# Side-chain swaps in a helical minibinder against a Rubritalea ACP phosphodiesterase

Target, ACP phosphodiesterase from Rubritalea (possibly a single domain): MNYLAHIALAHPSPASQMGNFLGDFAKGTREALRAEWPDELVDGLMMHRAIDSFTDSHPSFIASKQLIDPSRRRLGGIAIDIFYDHFLSQHWSRFHHEPRQSFIGEFYQTLEAHPQWWVGGFGNVYQMLRDEDWLSCYLQKDGIQLTLNRISRRNRSWISPVANCYDDFLRHYAQFEEHFLALYPDLQQHAATLSNDTGH

Starting binder, 87 residues: DFDEIFDKLYEVQTIILRALREAMERVDRAIEEIARRSGGEASKRIKKLLRKILRVLERLKDIVEELFDDLFEAVFEEQEEEKKKQQ

Modelled complex:
């Protein structure tokens, strides 16, 4: 899953949402991170990793990877995470009661009110994320293309073919959507069990 | 051809990183188990050693990720050079 889904699956607390959002910026074990960061933020960072682990092993996610052209299938995990935030955006009201735009706006306020929690290199990314409104752009197919192109340009050269996964997205759109709709309820249930384990 | 090389290298990376993640999870569980027992000096020493093991596993994970990133870049560069020769 990508940024939007991780925020949506978090506990409604600011620290849980921030930890889940920032998970990809954090390195190290739970113990190493707890030496530097507040416990509830670290619990969110670990929840992010657990959600990704569950997603990676889910039959629907595995089936989605098979739809990526063999020449770029090694990049499928990156691409499908972005595709699934598109389908979350498209089907938002099916899964969440708060309007999508209100939810995103409230999270931007949370993010900006807690700069002391900006783990790793997030501070270097914040301005671009905010100026380009990364959380809102998933709704449109053009926003998915923009996101893939950004990843293609901002990473090592071997990742650059990820931009071509937009062709797979268009070619297999209905199948990716079907896979997301099968996966997301299971993921919501799994996330709820993680909250119970960390609710001290 | 190069696609097959990428697929095989990606599979190797996946196996290694999964094994390291599982090992770190098992060490974390061992630390929690020791913490549930009364905290004698032996228990404190065992936890300290397990935490050292955990730090080593974390560094290995970082090293593996960096090495495979460099490896994938090298394979990609060779693939691009092969394309230029055929033009």
């Amino acid at each position: 899953m990508n940024y939007l889904a991780h925020i949506a699956l978090a506990h409604p607390s600011p620290a849980s949402q921030m930890g889940n959002f920032l998970g990809d910026f954090a390195k190290g074990t739970r113990e190493a991170l707890r030496a530097e960061w507040p416990d509830e933020l670290v619990d969110g960072l670990m929840m992010h990793r657990a959600i990704d682990s569950f997603t990676d092993s889910h039959p629907s996610f595995i089936a989605s990877k098979q739809l990526i052209d063999p020449s770029r299938r090694r990049l499928g995990g990156i691409a499908i995470d972005i595709f699934y935030d598109h389908f979350l955006s498209q089907h938002w009201s099916r899964f969440h009661h708060e309007p999508r735009q209100s939810f995103i706006g409230e999270f931007y306020q949370t993010l900006e009110a807690h700069p002391q929690w900006w783990v790793g290199g997030f501070g270097n990314v914040y301005q671009m994320l905010r100026d380009e409104d990364w959380l809102s752009c998933y709704l449109q197919k053009d926003g998915i293309q923009l996101t893939l192109n950004r990843i293609s340009r901002r990473n090592r050269s071997w990742i650059s073919p990820v931009a071509n996964c937009y062709d797979d997205f268009l070619r297999h759109y209905a199948q990716f959507e079907e896979h997301f709709l099968a996966l997301y309820p299971d993921l919501q249930q799994h996330a709820a069990t993680l909250s119970n384990d960390t609710g001290h | 051809d190069f696609d097959e090389i990428f697929d095989k290298l990606y599979e190797v990376q996946t196996i290694i990183l999964r094994a390291l993640r599982e090992a770190m999870e098992r060490v974390d569980r061992a630390i929690e188990e020791i913490a549930r027992r009364s905290g004698g000096e032996a228990s404190k020493r065992i936890k300290k050693l397990l935490r050292k093991i955990l730090r080593v596993l974390e560094r290995l994970k970082d090293i593996v990720e960096e090495l495979f990133d460099d490896l994938f870049e090298a394979v990609f560069e060779e693939q691009e050079e092969e394309k230029k020769k055929q033009q």

The site had two main patches. In one, target Arg156, Ser157, Trp158 and Pro161 met Asp69, Asp70, Phe72, Glu73 and Phe76 on the binder's second helix, while nearby target Ser71 and Arg74 met its first helix. In the other, the target's Lys27 to Thr29 loop led into helical Arg30 and Glu31, facing binder Arg51, Leu54 and Glu58.

All structures and binding outcomes here were computed, and none was measured. Each mutant was compared with the parent sequence, meaning the best design up to that point. All swaps were in the binder.

## p.Asp3Ser and p.Phe76Asp

Together, p.Asp3Ser and p.Phe76Asp were predicted to destabilize the complex severely. Binder Asp3 had rested against target Ser71, and Phe76 against target Ser157, Trp158 and Pro161. The mutant could not be placed reliably, so its contacts were unknown. Putting a small, charged carboxylate on a largely nonpolar surface was the likelier problem, though the paired swaps left that unproven. The parent sequence was kept.

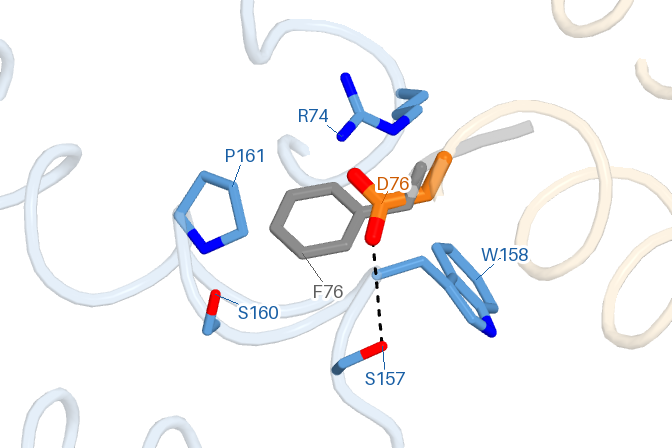
The p.Phe76Asp swap near target Ser157, Trp158 and Pro161, with the old side chain in gray, the new one in orange and target residues in blue. Each close-up shows one of several predicted models, with close polar atoms joined by dashes; the description keeps to bonds found in a majority of the models.

## p.Asp62Asn

The p.Asp62Asn mutant outperformed the parent sequence in silico. Binder Asp62 had only grazed target Lys27, and Asn62 made no consistent contact with the target. The swap removed a negative charge while keeping nearly the same shape, but the contacts did not explain the gain. Asn62 was carried forward.

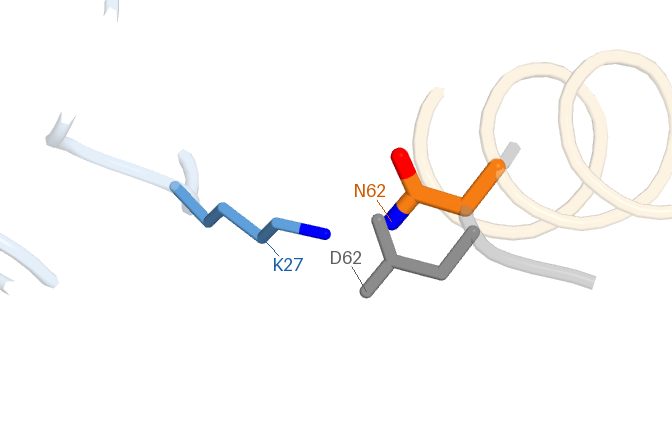
The p.Asp62Asn swap beside target Lys27.

## p.Arg18Lys and p.Glu73Thr

With p.Arg18Lys and p.Glu73Thr, the modelled interaction got much weaker. Binder Arg18 had merely brushed target Asp56. Binder Glu73 had been far more involved, lying against target Arg156, Ser157 and Trp158 and hydrogen bonding to Ser157 and to the backbone of Ser157 and Trp158.

No dependable binding mode emerged for the mutant. Threonine is short and branched close to the backbone, so it may have been unable to reach those partners, although a contribution from Lys18 could not be excluded. Neither swap was retained.

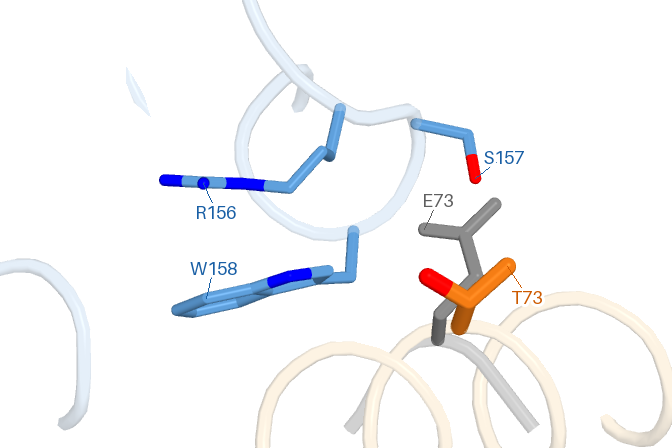
The p.Glu73Thr swap next to target Arg156, Ser157 and Trp158.

## p.Phe76Leu

On its own, p.Phe76Leu was predicted to make the binder bind far more weakly. The ring of binder Phe76 had covered target Ser157, Trp158 and Pro161, whereas the leucine mutant had no trustworthy placement. Leucine is also hydrophobic, so greasiness alone was apparently not enough. Tryptophan and proline both pair well with a flat aromatic face, which leucine lacks. Phe76 stayed.

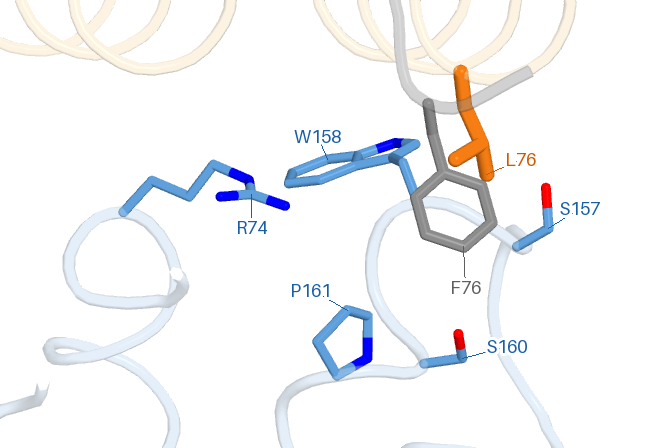
The p.Phe76Leu swap facing target Ser157, Trp158 and Pro161.

## p.Glu58Val

The p.Glu58Val mutant underperformed in silico. Binder Glu58 had leaned on target Gly28 and Thr29 and accepted a hydrogen bond from the Gly28 backbone. Val58 still touched both residues, but its hydrocarbon side chain could not make that bond. The missing polar contact may have been the cost, perhaps along with valine's poorer fit to a helix. The swap was dropped.

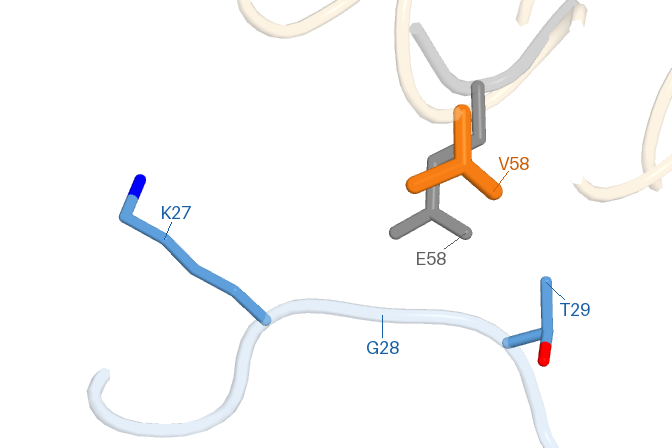
The p.Glu58Val swap by target Lys27, Gly28 and Thr29.

## p.Arg51Asn and p.Phe72Pro

Combining p.Arg51Asn with p.Phe72Pro was predicted to destabilize the complex greatly. In the parent sequence's model, binder Arg51 had only skimmed target Glu31, while Phe72 sat against target Trp158. The mutant's position on the target was too uncertain to read.

Proline lacks the backbone NH that a helix needs, so it probably distorted the second helix as well as removing a ring. The effect of Asn51 could not be separated, and both swaps were discarded.

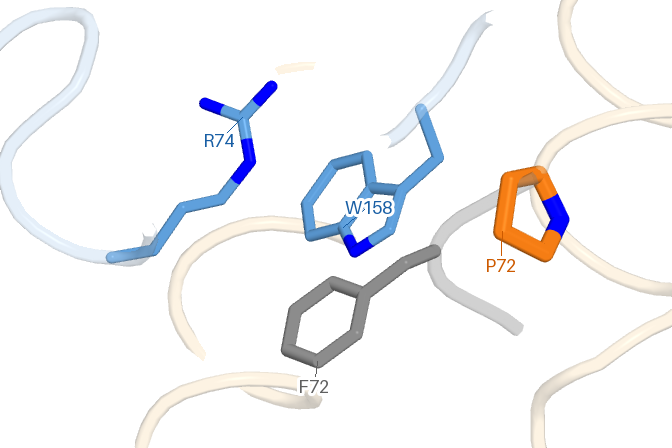
The p.Phe72Pro swap near target Arg74 and Trp158.

## p.Phe72Ile and p.Phe76Asn

The mutant carrying p.Phe72Ile and p.Phe76Asn fell far below the parent sequence in silico. Both binder phenylalanines had contacted target Trp158, with Phe76 also reaching Ser157 and Pro161. Without them, no credible docked arrangement was found. This fitted the idea that Trp158 favored aromatic neighbors, but it said little about Ile72, since changing position 76 alone had already caused a large loss. The parent sequence was unchanged.

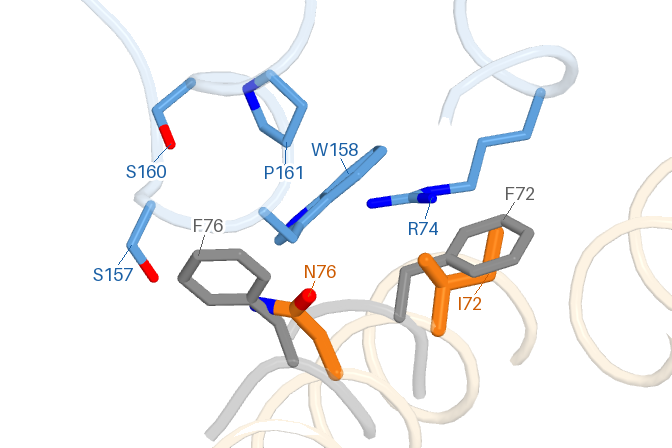
The p.Phe72Ile and p.Phe76Asn swaps around target Trp158, with Arg74 and Pro161 also drawn.

## p.Phe72Trp

The modelled interaction got weaker with p.Phe72Trp. Binder Trp72 kept phenylalanine's contact with target Trp158 and also reached target Arg74. Elsewhere, binder Asp7 and Glu25 gained salt bridges to target Arg73 and Arg30, and binder Gln79 bonded to the backbone of target Ser71.

However, binder Phe6 lost target Arg74, and binder Glu58 lost both its packing and its hydrogen bond at target Gly28. The larger ring may have crowded Phe6 and shifted the binder, at a cost the new contacts did not repay. Phe72 was retained.

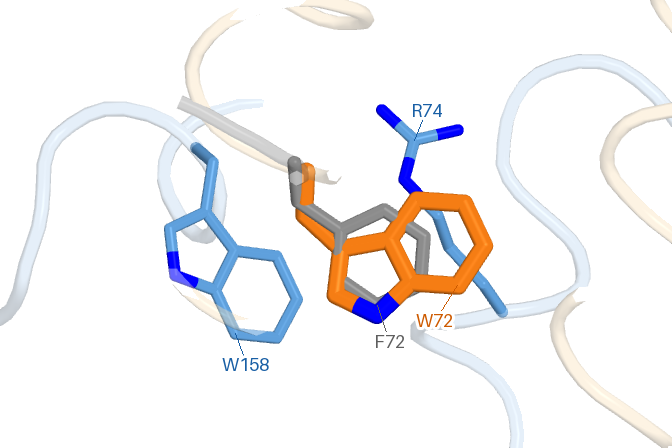
The p.Phe72Trp swap beside target Arg74 and Trp158.

## p.Met24Tyr and p.Lys61Gln

The p.Met24Tyr and p.Lys61Gln mutant was predicted to bind more tightly. Binder Met24 had made no persistent target contact, but Tyr24 lay against target Thr29 and hydrogen bonded to the backbone of target Arg30. Tyrosine suits an exposed loop because its ring covers surface while its hydroxyl can meet backbone groups.

Neither Lys61 nor Gln61 engaged the target steadily. Tyr24 was thus the more plausible source of the gain, though it was not tested alone. Both swaps entered the parent sequence.

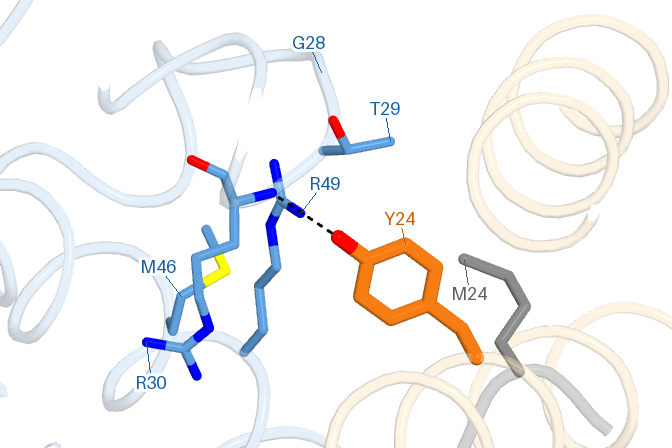
The p.Met24Tyr swap near target Gly28, Thr29 and Arg30.

## p.Tyr10Val and p.Glu73Gln

Introducing p.Tyr10Val and p.Glu73Gln was predicted to stabilize the complex. Binder Val10 still touched target Arg74, as tyrosine had, so that contact did not require a ring. Binder Gln73 kept glutamate's hydrogen bonds to the backbone of target Ser157 and Trp158, and made one to Ser157 that the parent sequence's model lacked. It still lay against Arg156 and Trp158, though no longer against Ser157.

Glutamine has glutamate's reach and can both donate and accept hydrogen bonds, which may have suited this loop-to-helix junction. Elsewhere, binder Glu58 gained contact with target Thr29, and binder Glu25 lost a bond to target Ser53. Neither swap could claim sole credit, and both were kept.

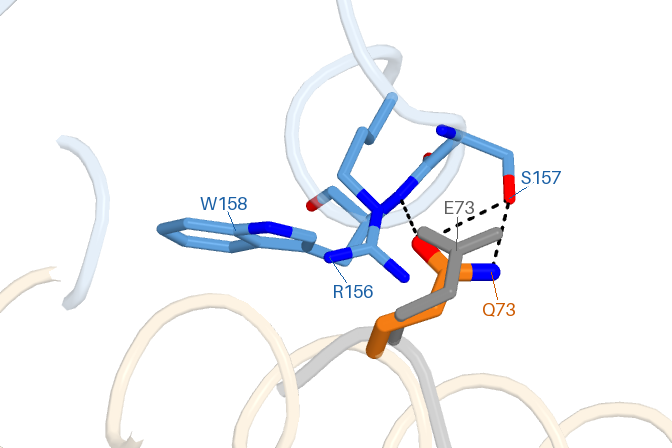
The p.Glu73Gln swap alongside target Arg156, Ser157 and Trp158.

## p.Arg45Gln and p.Leu54Gly

With p.Arg45Gln and p.Leu54Gly, the modelled interaction got stronger. Binder position 45 had no regular target partner before or after, and Gly54, like Leu54, only grazed target Thr29.

The differences lay nearby. Binder Tyr24 now rested on target Gly28 and bonded to its backbone, and binder Val27 met target Thr29. Salt bridges from binder Asp28 to target Arg30 and binder Arg55 to target Glu31 disappeared, as did the bond from binder Glu58 to Gly28, which was evidently dispensable in this setting. Removing leucine may have let the loop settle against the first helix, although glycine usually costs helix stability and Gln45 may have contributed. Both swaps were carried forward.

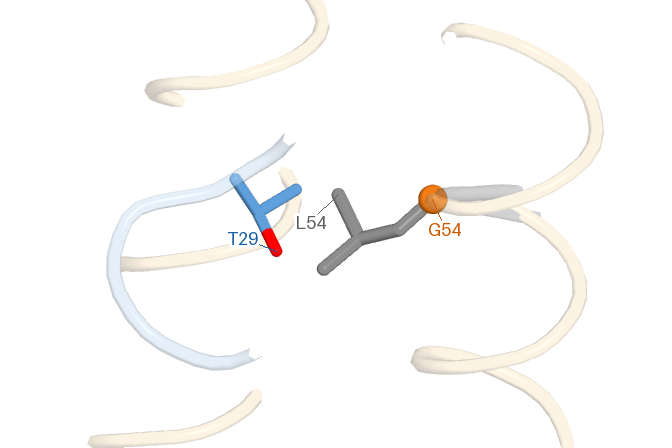
The p.Leu54Gly swap near target Thr29, with the old binder laid onto the new pose.

## p.Phe76Tyr

The p.Phe76Tyr mutant performed about the same as the parent sequence in silico. Binder Tyr76 covered target Ser157, Trp158 and Pro161 just as phenylalanine had, and its hydroxyl added no hydrogen bond to the target. Set beside the leucine result, this suggested that the aromatic ring was what mattered. With nothing gained, Phe76 remained.

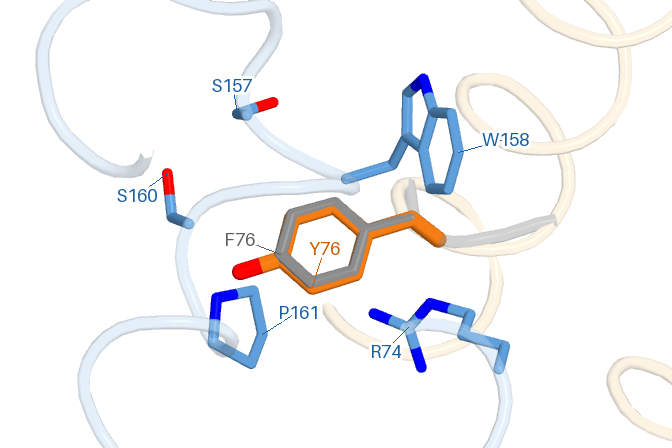
The p.Phe76Tyr swap facing target Ser157, Trp158 and Pro161.

## p.Gly54Met

The p.Gly54Met swap was predicted to destabilize the complex. Binder Met54 had no more than glycine's glancing contact with target Thr29. Binder Tyr24 left target Gly28 and returned to the Arg30 backbone, while binder Val27 lost target Thr29. Binder Arg21 gained packing and a hydrogen bond with target Ser53, apparently too little to compensate.

This partly reversed the rearrangement seen when leucine was removed, supporting the inference that bulk at position 54 held the loop away from the first helix. Gly54 stayed.

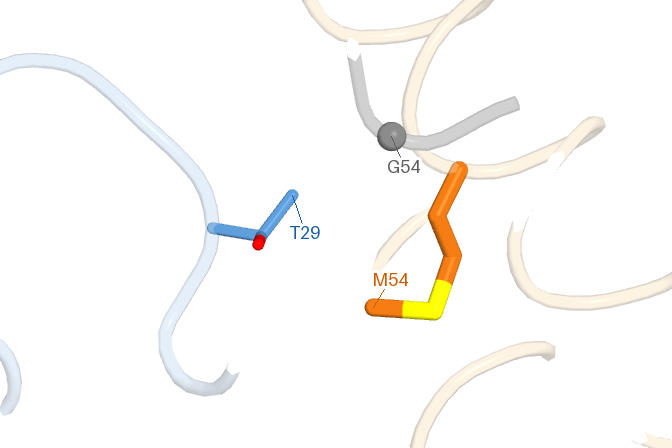
The p.Gly54Met swap beside target Thr29.

## p.Phe6Tyr and p.Lys47Val

Making p.Phe6Tyr and p.Lys47Val left the modelled interaction essentially unchanged. Binder Tyr6 lay against target Arg74 as phenylalanine had, consistent with either ring suiting an arginine side chain. Binder position 47 had no lasting target contact as lysine or valine. Binder Asp69 gained a backbone hydrogen bond with target Trp158, without evident benefit. Neither swap was adopted.

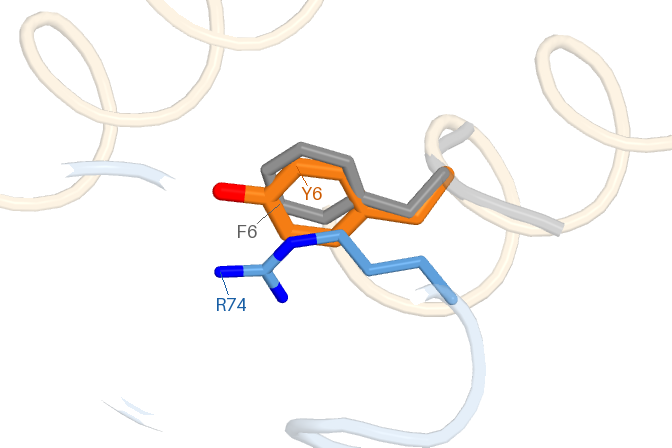
The p.Phe6Tyr swap next to target Arg74.

## p.Asp3Phe and p.Tyr24Gln

The p.Asp3Phe and p.Tyr24Gln mutant was predicted to bind much more weakly. Binder Phe3 kept aspartate's contact with target Pro70 and added Ser71. Binder Gln24, however, only brushed target Thr29, giving up tyrosine's packing on Gly28 and Thr29 and its bond to the Gly28 backbone.

Binder Val27 also lost target Thr29, and binder Asp28 no longer rested on Thr29 or Arg30. Those clustered losses pointed to Tyr24 as an anchor for the loop, though Phe3 could not be cleared. Both swaps were rejected.

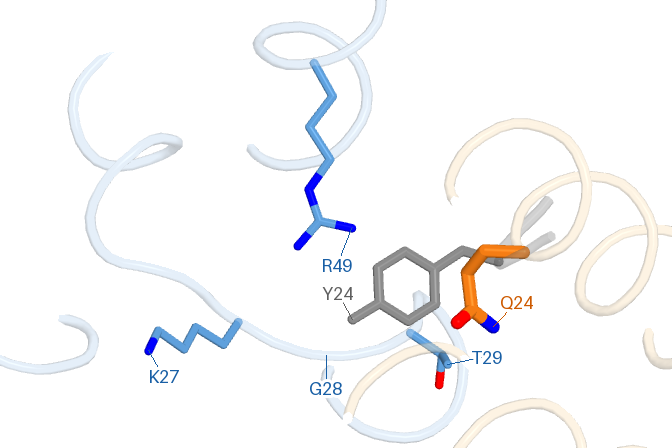
The p.Tyr24Gln swap near target Lys27, Gly28 and Thr29.

## What the predictions favored

The best design overall was the mutant that introduced Gln45 and Gly54: DFDEIFDKLVEVQTIILRALREAYERVDRAIEEIARRSGGEASKQIKKLLRKIGRVLERLQNIVEELFDDLFQAVFEEQEEEKKKQQ

It carried p.Tyr10Val, p.Met24Tyr, p.Arg45Gln, p.Leu54Gly, p.Lys61Gln, p.Asp62Asn and p.Glu73Gln. It far outperformed the starting binder in silico, and its interface was modelled with confidence.

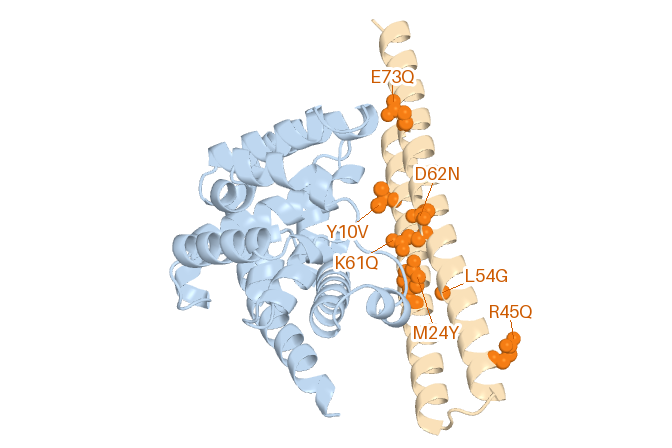
The final complex, with the target in pale blue, the binder in pale orange and side chains that differ from the start as orange spheres.

Around target Trp158, the predictions favored phenylalanine or tyrosine at binder position 76, phenylalanine at 72 and a long polar side chain at 73, with glutamine in the best design. Binder Asp69 and Asp70 formed salt bridges with target Arg156, though neither was varied. Target Arg74 accepted phenylalanine or tyrosine at binder position 6 and valine at 10.

At the target's Lys27 to Glu31 stretch, the predictions favored binder Tyr24, empty space at 54 and glutamate over valine at 58. In the final model, binder Val27, Asp28 and Ile31 lined this stretch, and Arg51 paired with target Glu31. Binder Gln61, Asn62 and Glu65 gathered around target Lys27, although the first two had shown no steady contact when introduced.

The clearest things to avoid were a non-aromatic residue at binder position 76, tryptophan at 72 and bulk at 54. Proline or isoleucine at 72, threonine at 73 and glutamine at 24 also looked unfavorable, but each was seen only alongside another swap.